Client: Here is my target, an AraC effector-binding domain-containing protein from Bacillales: MGDFGTNHEKGDGEMNSRIEEMNRFSIVGVKKRVNTKQAFDSIPTIWAQASEQGLFDQLFEIGSFDHKVRGLLGVCSGGNFGKNEEFDYILAIASNQEPSEGMVKMDFPDSTWIVFEVPGPPALQEAWDYFYSDWIPNSPYELANLPAIECYLPIEENKNELWIPISNKE

And my starting minibinder: MKEKRKELIKAMTEAWNSGDWDEFEKAYEEFKKLNRENLEDIDHLPFSGASDLLAKIKRKELERQ

Where do they meet?

Consultant: The target's helices offer Phe40, Trp47, Pro121, Pro122, Gln125, Trp128 and Tyr132, alongside strand residues Glu150 and Tyr152 and a loop bearing Phe81. The binder uses three helices and the loop between its second and third. All structures and outcomes here are computed, and none is measured.

Client: The first step is p.Asp43Gly/p.Pro46Lys. In the binder's loop, Asp43 touches target Tyr132, and Pro46 target Cys76 and Phe81. Is predicted binding gained or reduced?

Consultant: Greatly reduced, by prediction. No reliable bound arrangement emerges. Adding glycine and removing proline may loosen the loop too much.

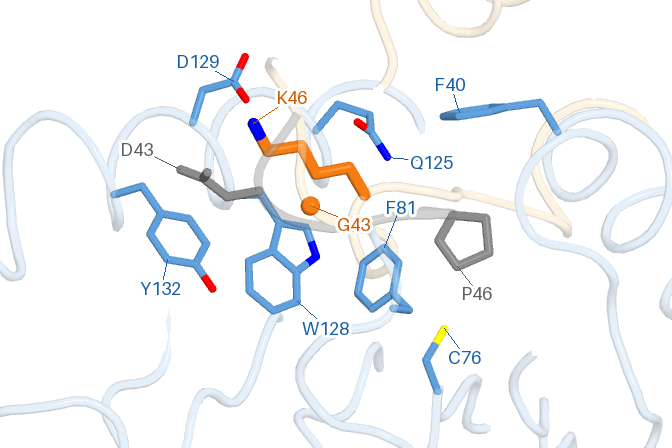
p.Asp43Gly/p.Pro46Lys overlaid on the earlier pose near target Phe81 and Tyr132, with old side chains gray, new ones orange and target residues blue. In every panel, a dashed line is a polar contact in that particular model; only those that persist from model to model count as bonds in the text.

Client: What happens with p.Trp16Tyr/p.His44Gln? First-helix Trp16 covers target Gly120 to Pro122 and hydrogen-bonds to Asn158; loop His44 meets target Phe81, Trp128 and Tyr132.

Consultant: Predicted binding decreases. Tyr16 keeps only the prolines, and Gln44 only Tyr132. Losing histidine's ring among those aromatics may matter, but the edits aren't separated.

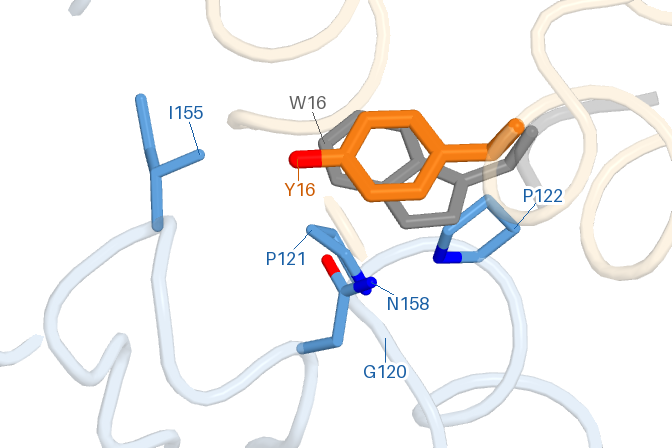
p.Trp16Tyr beside target Pro121, Pro122 and Asn158.

Client: Is p.Ile42Pro/p.His44Pro/p.Phe47Ile predicted to bind worse? Besides His44, this replaces loop residues Ile42, which grazes target Gly82, and Phe47, which touches target Cys76 and Glu150 and bonds through its backbone to Gln125.

Consultant: Yes, far worse in the model. Pro42 has no lasting contact, and Pro44 and Ile47 only brush the target. Two new prolines may force an unsuitable loop shape.

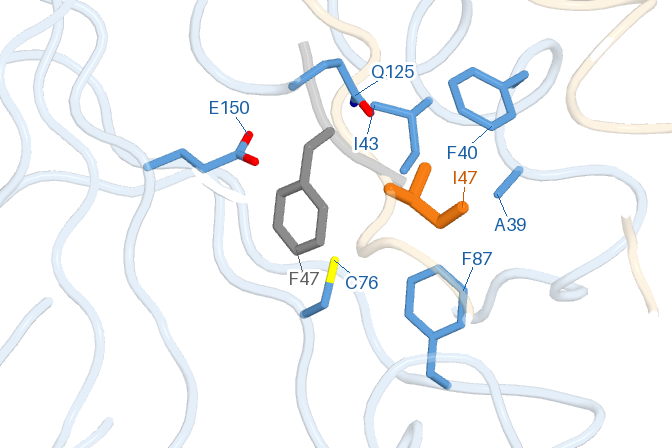
p.Phe47Ile near target Phe40, Gln125 and Glu150.

Client: Does p.Trp16Tyr/p.Phe47Ile/p.Leu53Phe enhance modelled affinity? Trp16 and Phe47 sit as before, and third-helix Leu53 lies against target Trp47, Ser51 and Phe56.

Consultant: Yes, predicted affinity is enhanced, making this the working design. Tyr16 holds the target's prolines, Ile47 moves to target Ala39 and Phe40, and Phe53 adds target Ala48. A larger ring plausibly fills that aromatic patch better, though no edit is isolated. The other two appeared in losing variants, so context matters.

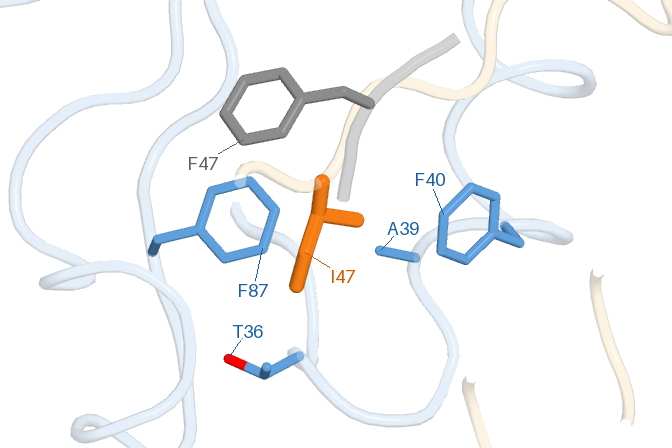
p.Phe47Ile near target Ala39 and Phe40, with the old binder overlaid on the new pose.

Client: Rate p.Pro46Ala/p.Ser51Ala. Binder Pro46 now touches target Trp128; third-helix Ser51 touches target Pro121 and Pro122 and hydrogen-bonds to the Pro121 backbone.

Consultant: Neutral, most likely, so the working design stays. Ala46 meets target Tyr89, and Ala51 keeps both prolines. The hydrogen bond seems dispensable, unless the edits offset each other.

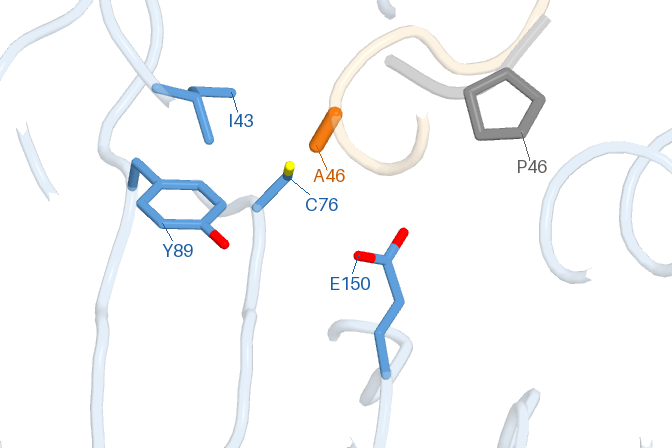
p.Pro46Ala near target Tyr89, with the old binder overlaid on the new pose.

Client: Is computed binding gained or reduced with p.His44Tyr/p.Pro46Met? The old residues touch target Tyr132 and Trp128, respectively.

Consultant: Reduced, the prediction says. Yet Tyr44 adds target Trp128 and Asp129, and Met46 adds target Cys76, Phe81 and a backbone bond to Gln125. These richer contacts don't explain the loss.

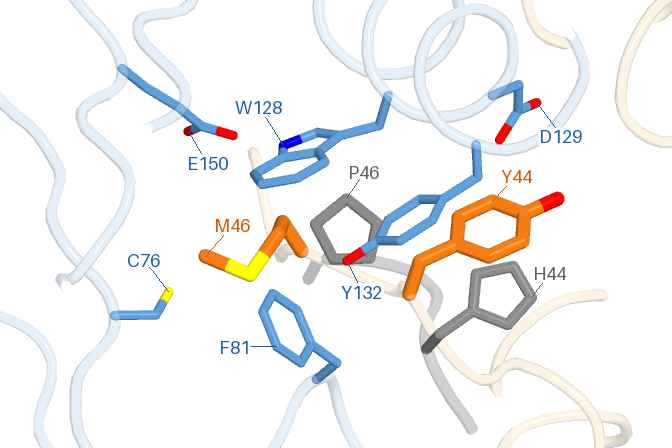
p.His44Tyr/p.Pro46Met among target Phe81, Trp128 and Tyr132.

Client: What happens with p.Lys32Arg/p.Asp43Glu/p.Leu54Ile? Second-helix Lys32 touches target Phe40 and salt-bridges to Asp41. Binder Asp43 skims target Phe81, and third-helix Leu54 meets target Pro121 and Tyr152.

Consultant: Predicted binding falls sharply. Arg32 keeps its partners, Glu43 bonds backbone to backbone with target Lys83, and Ile54 adds target Trp47. No lost contact accounts for it; isoleucine's branching may suit the helix less well.

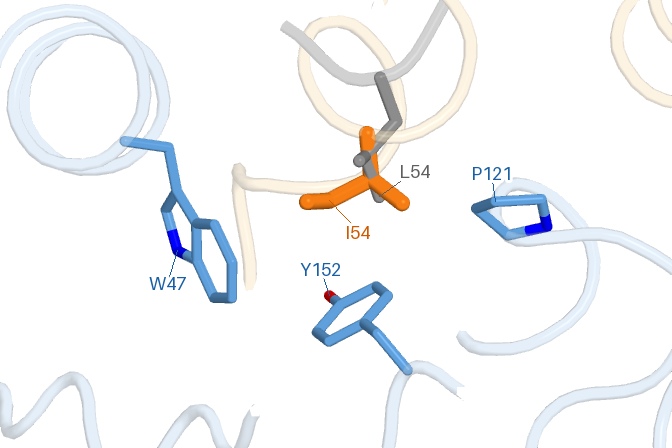
p.Leu54Ile beside target Trp47, Pro121 and Tyr152.

Client: Is p.Asn17Tyr/p.Lys32Tyr expected to bind worse? First-helix Asn17 hydrogen-bonds to target Asn158 and the Pro119 backbone, while Lys32 has that salt bridge.

Consultant: Yes, the prediction is far worse, with no dependable placement. Bulky rings probably disrupt both polar pairings, and tyrosine cannot supply lysine's charge.

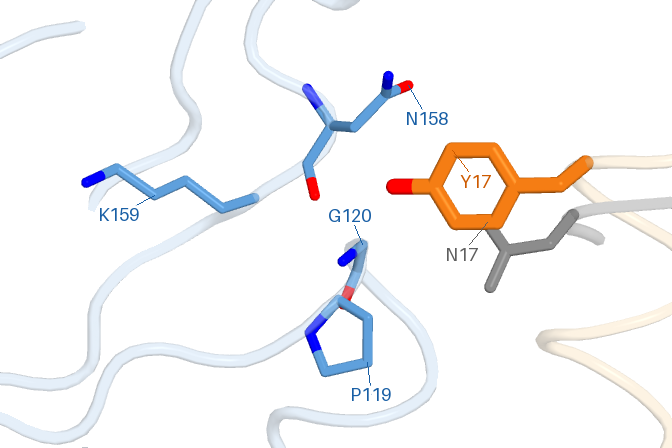
p.Asn17Tyr near target Pro119 and Asn158.

Client: Does p.Thr13Val/p.Ala50Arg/p.Lys58Asp enhance computed affinity? First-helix Thr13 bonds to target Ala123's backbone. In the third helix, Ala50 nestles against target Trp47 and Tyr152, and Lys58 touches target Ile155.

Consultant: No, predicted affinity is greatly diminished, and the complex is uncertain. Arginine may not fit alanine's space, and valine lacks threonine's hydroxyl, but the blame can't be divided.

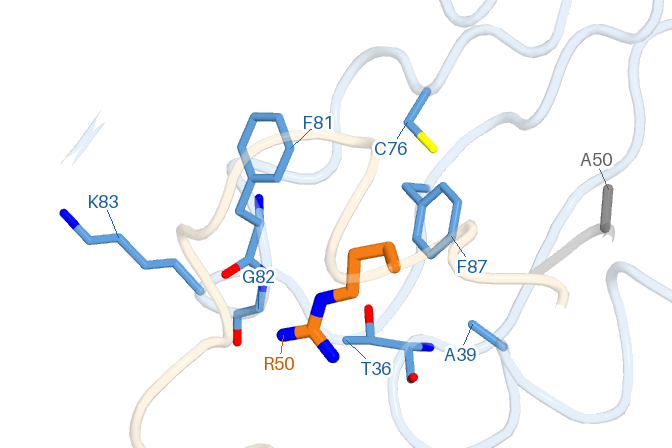
p.Ala50Arg overlaid on the earlier pose, with target Cys76, Phe81 and Phe87 drawn.

Client: Rate p.Asn17Met/p.Asp43Ile/p.Phe53Tyr. Binder Asn17 has its hydrogen bonds, Asp43 skims target Phe81, and Phe53 fills the patch around target Trp47.

Consultant: Harmful, most likely. Met17 touches the same partners without hydrogen bonds. Ile43 reaches target Tyr132, while Tyr53 adds target Pro44 and bonds to target Ser51. Losing asparagine's bonds may outweigh those gains.

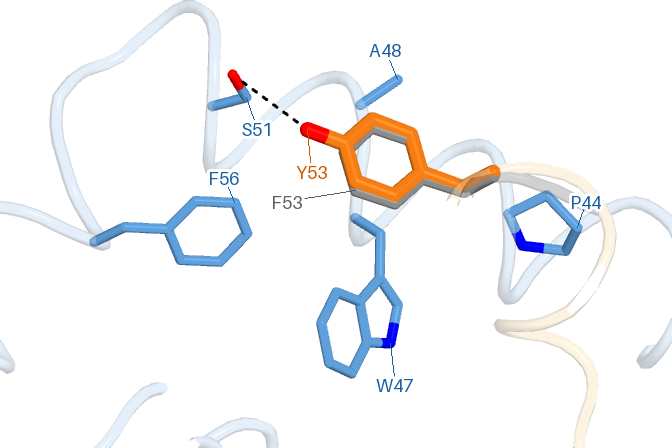
p.Phe53Tyr among target Trp47, Ser51 and Phe56.

Client: Is modelled binding gained or reduced with p.Asn35Ser/p.Ser51Ala? Second-helix Asn35 touches target Phe40; binder Ser51 still bonds to target Pro121's backbone.

Consultant: Gained, by prediction, and both edits join the working design. Ser35 keeps target Phe40, and Ala51 rests on target Pro121 and Pro122. Alanine favors helices and may suit those nonpolar rings, but its earlier pairing was neutral, so it can't take sole credit.

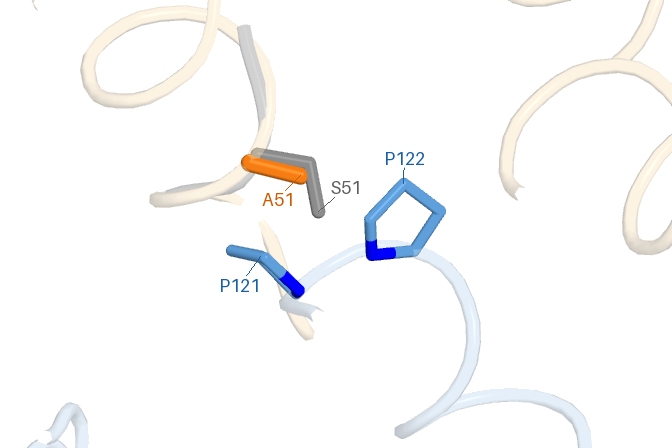
p.Ser51Ala beside target Pro121 and Pro122.

Client: What happens with p.Pro46Gln/p.Ser48Leu/p.Ile57Phe? Loop Pro46 now grazes target Gln125, loop Ser48 lightly meets target Leu124, Gln125, Glu150 and Tyr152, and third-helix Ile57 touches target Ile155.

Consultant: Predicted binding drops steeply. Gln46 bonds to target Glu150 and Phe57 keeps Ile155, but Leu48 only brushes target Phe40, and binder Lys32 loses its salt bridge. Leucine may be too large for serine's niche.

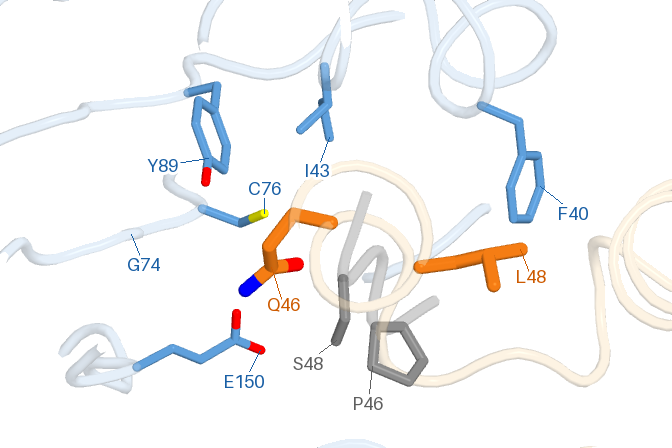
p.Pro46Gln/p.Ser48Leu near target Phe40 and Glu150, with the old binder overlaid on the new pose.

Client: Is p.Arg36Leu/p.Ile42Pro predicted to bind worse? Second-helix Arg36 salt-bridges to target Asp41; binder Ile42 has no lasting contact.

Consultant: No, better in the model, so this becomes the working design. Leu36 lies against target Lys37 and Phe40. Pro42 makes no lasting contact either, but binder His44 shifts from target Trp128 and Tyr132 to Gly82. Nonpolar packing may repay the lost salt bridge, or proline may steady the loop.

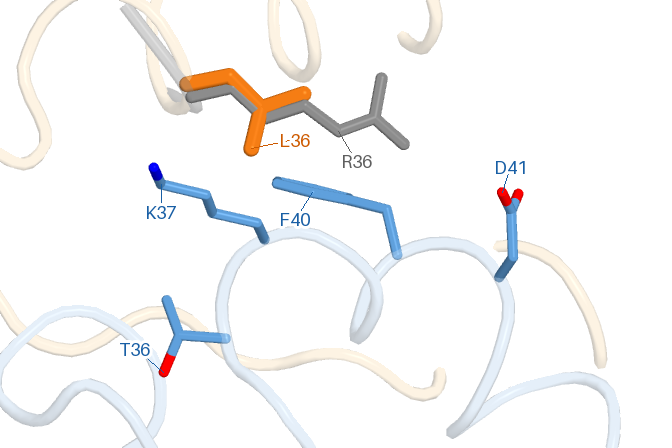
p.Arg36Leu beside target Lys37, Phe40 and Asp41.

Client: Does p.Ser48Gln/p.Leu62Val enhance expected affinity? Binder Ser48 now hydrogen-bonds to target Glu150 and Tyr152, and through its backbone to Gln125. Third-helix Leu62 has no regular partner.

Consultant: No, predicted affinity is much diminished. Gln48 trades that network for a bond to target Pro122's backbone, while Val62 stays uninvolved. Glutamine is probably too long to take serine's place.

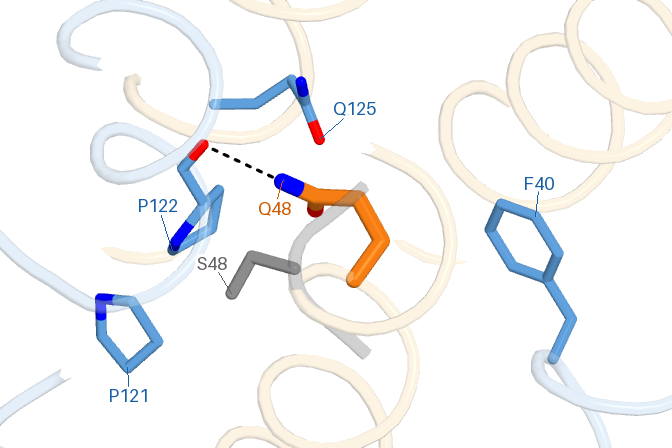
p.Ser48Gln near target Pro122 and Gln125, with the old binder overlaid on the new pose.

Client: Rate p.Ala27Leu/p.Glu40Ala/p.Ser48Gln. Binder Ser48 holds that network; second-helix Ala27 and loop Glu40 lack steady target contacts.

Consultant: Very harmful, most likely. Leu27 and Ala40 remain uninvolved, and Gln48 touches target Phe40 and Gln125 without serine's hydrogen bonds. The repeated loss points toward position 48.

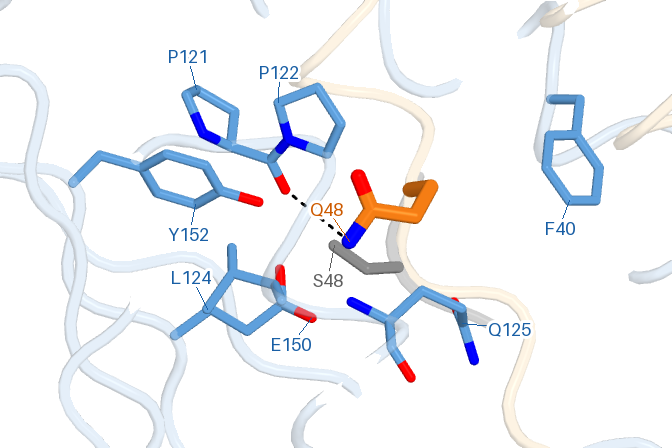
p.Ser48Gln with target Phe40, Gln125, Glu150 and Tyr152.

Client: Is predicted binding gained or reduced with p.Lys10Arg/p.Glu40Ala/p.Asp43Asn? First-helix Lys10 and both loop residues currently make no sustained target contact.

Consultant: Reduced, by prediction. Their replacements make none either, but binder Tyr16, Leu39 and His44 lose target Gly120, Thr36 and Gly82, respectively. The effect seems indirect, perhaps through altered charge or loop shape.

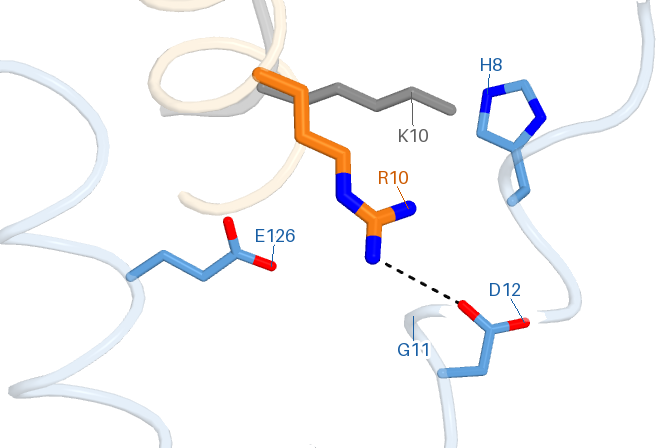
p.Lys10Arg with target Asp12 and Glu126.

Client: What happens with p.His44Pro/p.Ser48Gln? Binder His44 touches target Gly82 and makes a backbone bond with Lys83; Ser48 has its network.

Consultant: Predicted binding decreases greatly. Pro44 loses hold, Gln48 turns to target Pro122 and Gln125, and binder Leu45 leaves target Asp129 and Tyr132. Both edits probably displace the loop.

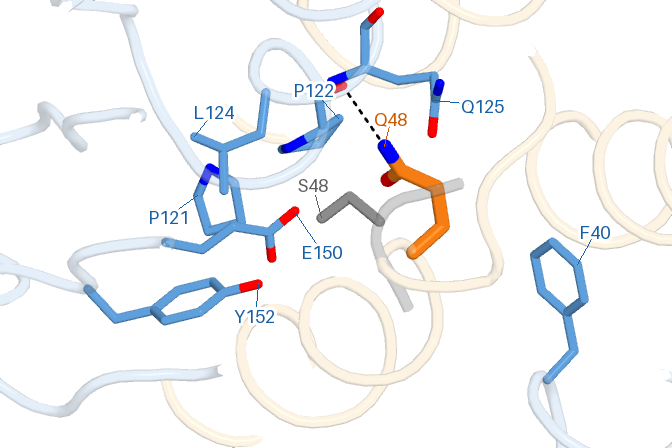
p.Ser48Gln with target Pro122, Gln125, Glu150 and Tyr152.

Client: Which design comes out best?

Consultant: The working design carrying p.Trp16Tyr/p.Asn35Ser/p.Arg36Leu/p.Ile42Pro/p.Phe47Ile/p.Ser51Ala/p.Leu53Phe. It is predicted to bind far better than the start, with a confidently modelled interface: MKEKRKELIKAMTEAYNSGDWDEFEKAYEEFKKLSLENLEDPDHLPISGAADFLAKIKRKELERQ

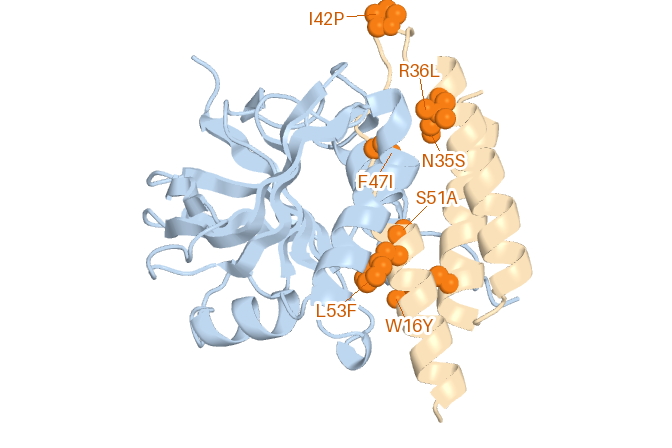
The final complex, with the target pale blue, the binder pale orange and side chains differing from the start as orange spheres.

Client: So what does this target want?

Consultant: The predictions favor nonpolar cover on three patches. Binder Phe31, Leu36 and Ile47 surround target Phe40. Binder Tyr16, Ala51 and Leu54 cover target Pro121, the first two also reaching Pro122. Small Ala50 and aromatic Phe53 meet target Trp47.

They also favor compact polar residues: binder Ser48 bonding to target Glu150 and Tyr152, and Asn17 to target Pro119 and Asn158. Binder Arg5 and Lys32 supply positive charge for target Asp129 and Asp41.

They disfavor larger residues at binder positions 17, 48 and 50, and replacing His44 or Asp43, although every edit came with others, so individual blame is inferred. Extra contacts alone don't guarantee better predicted binding.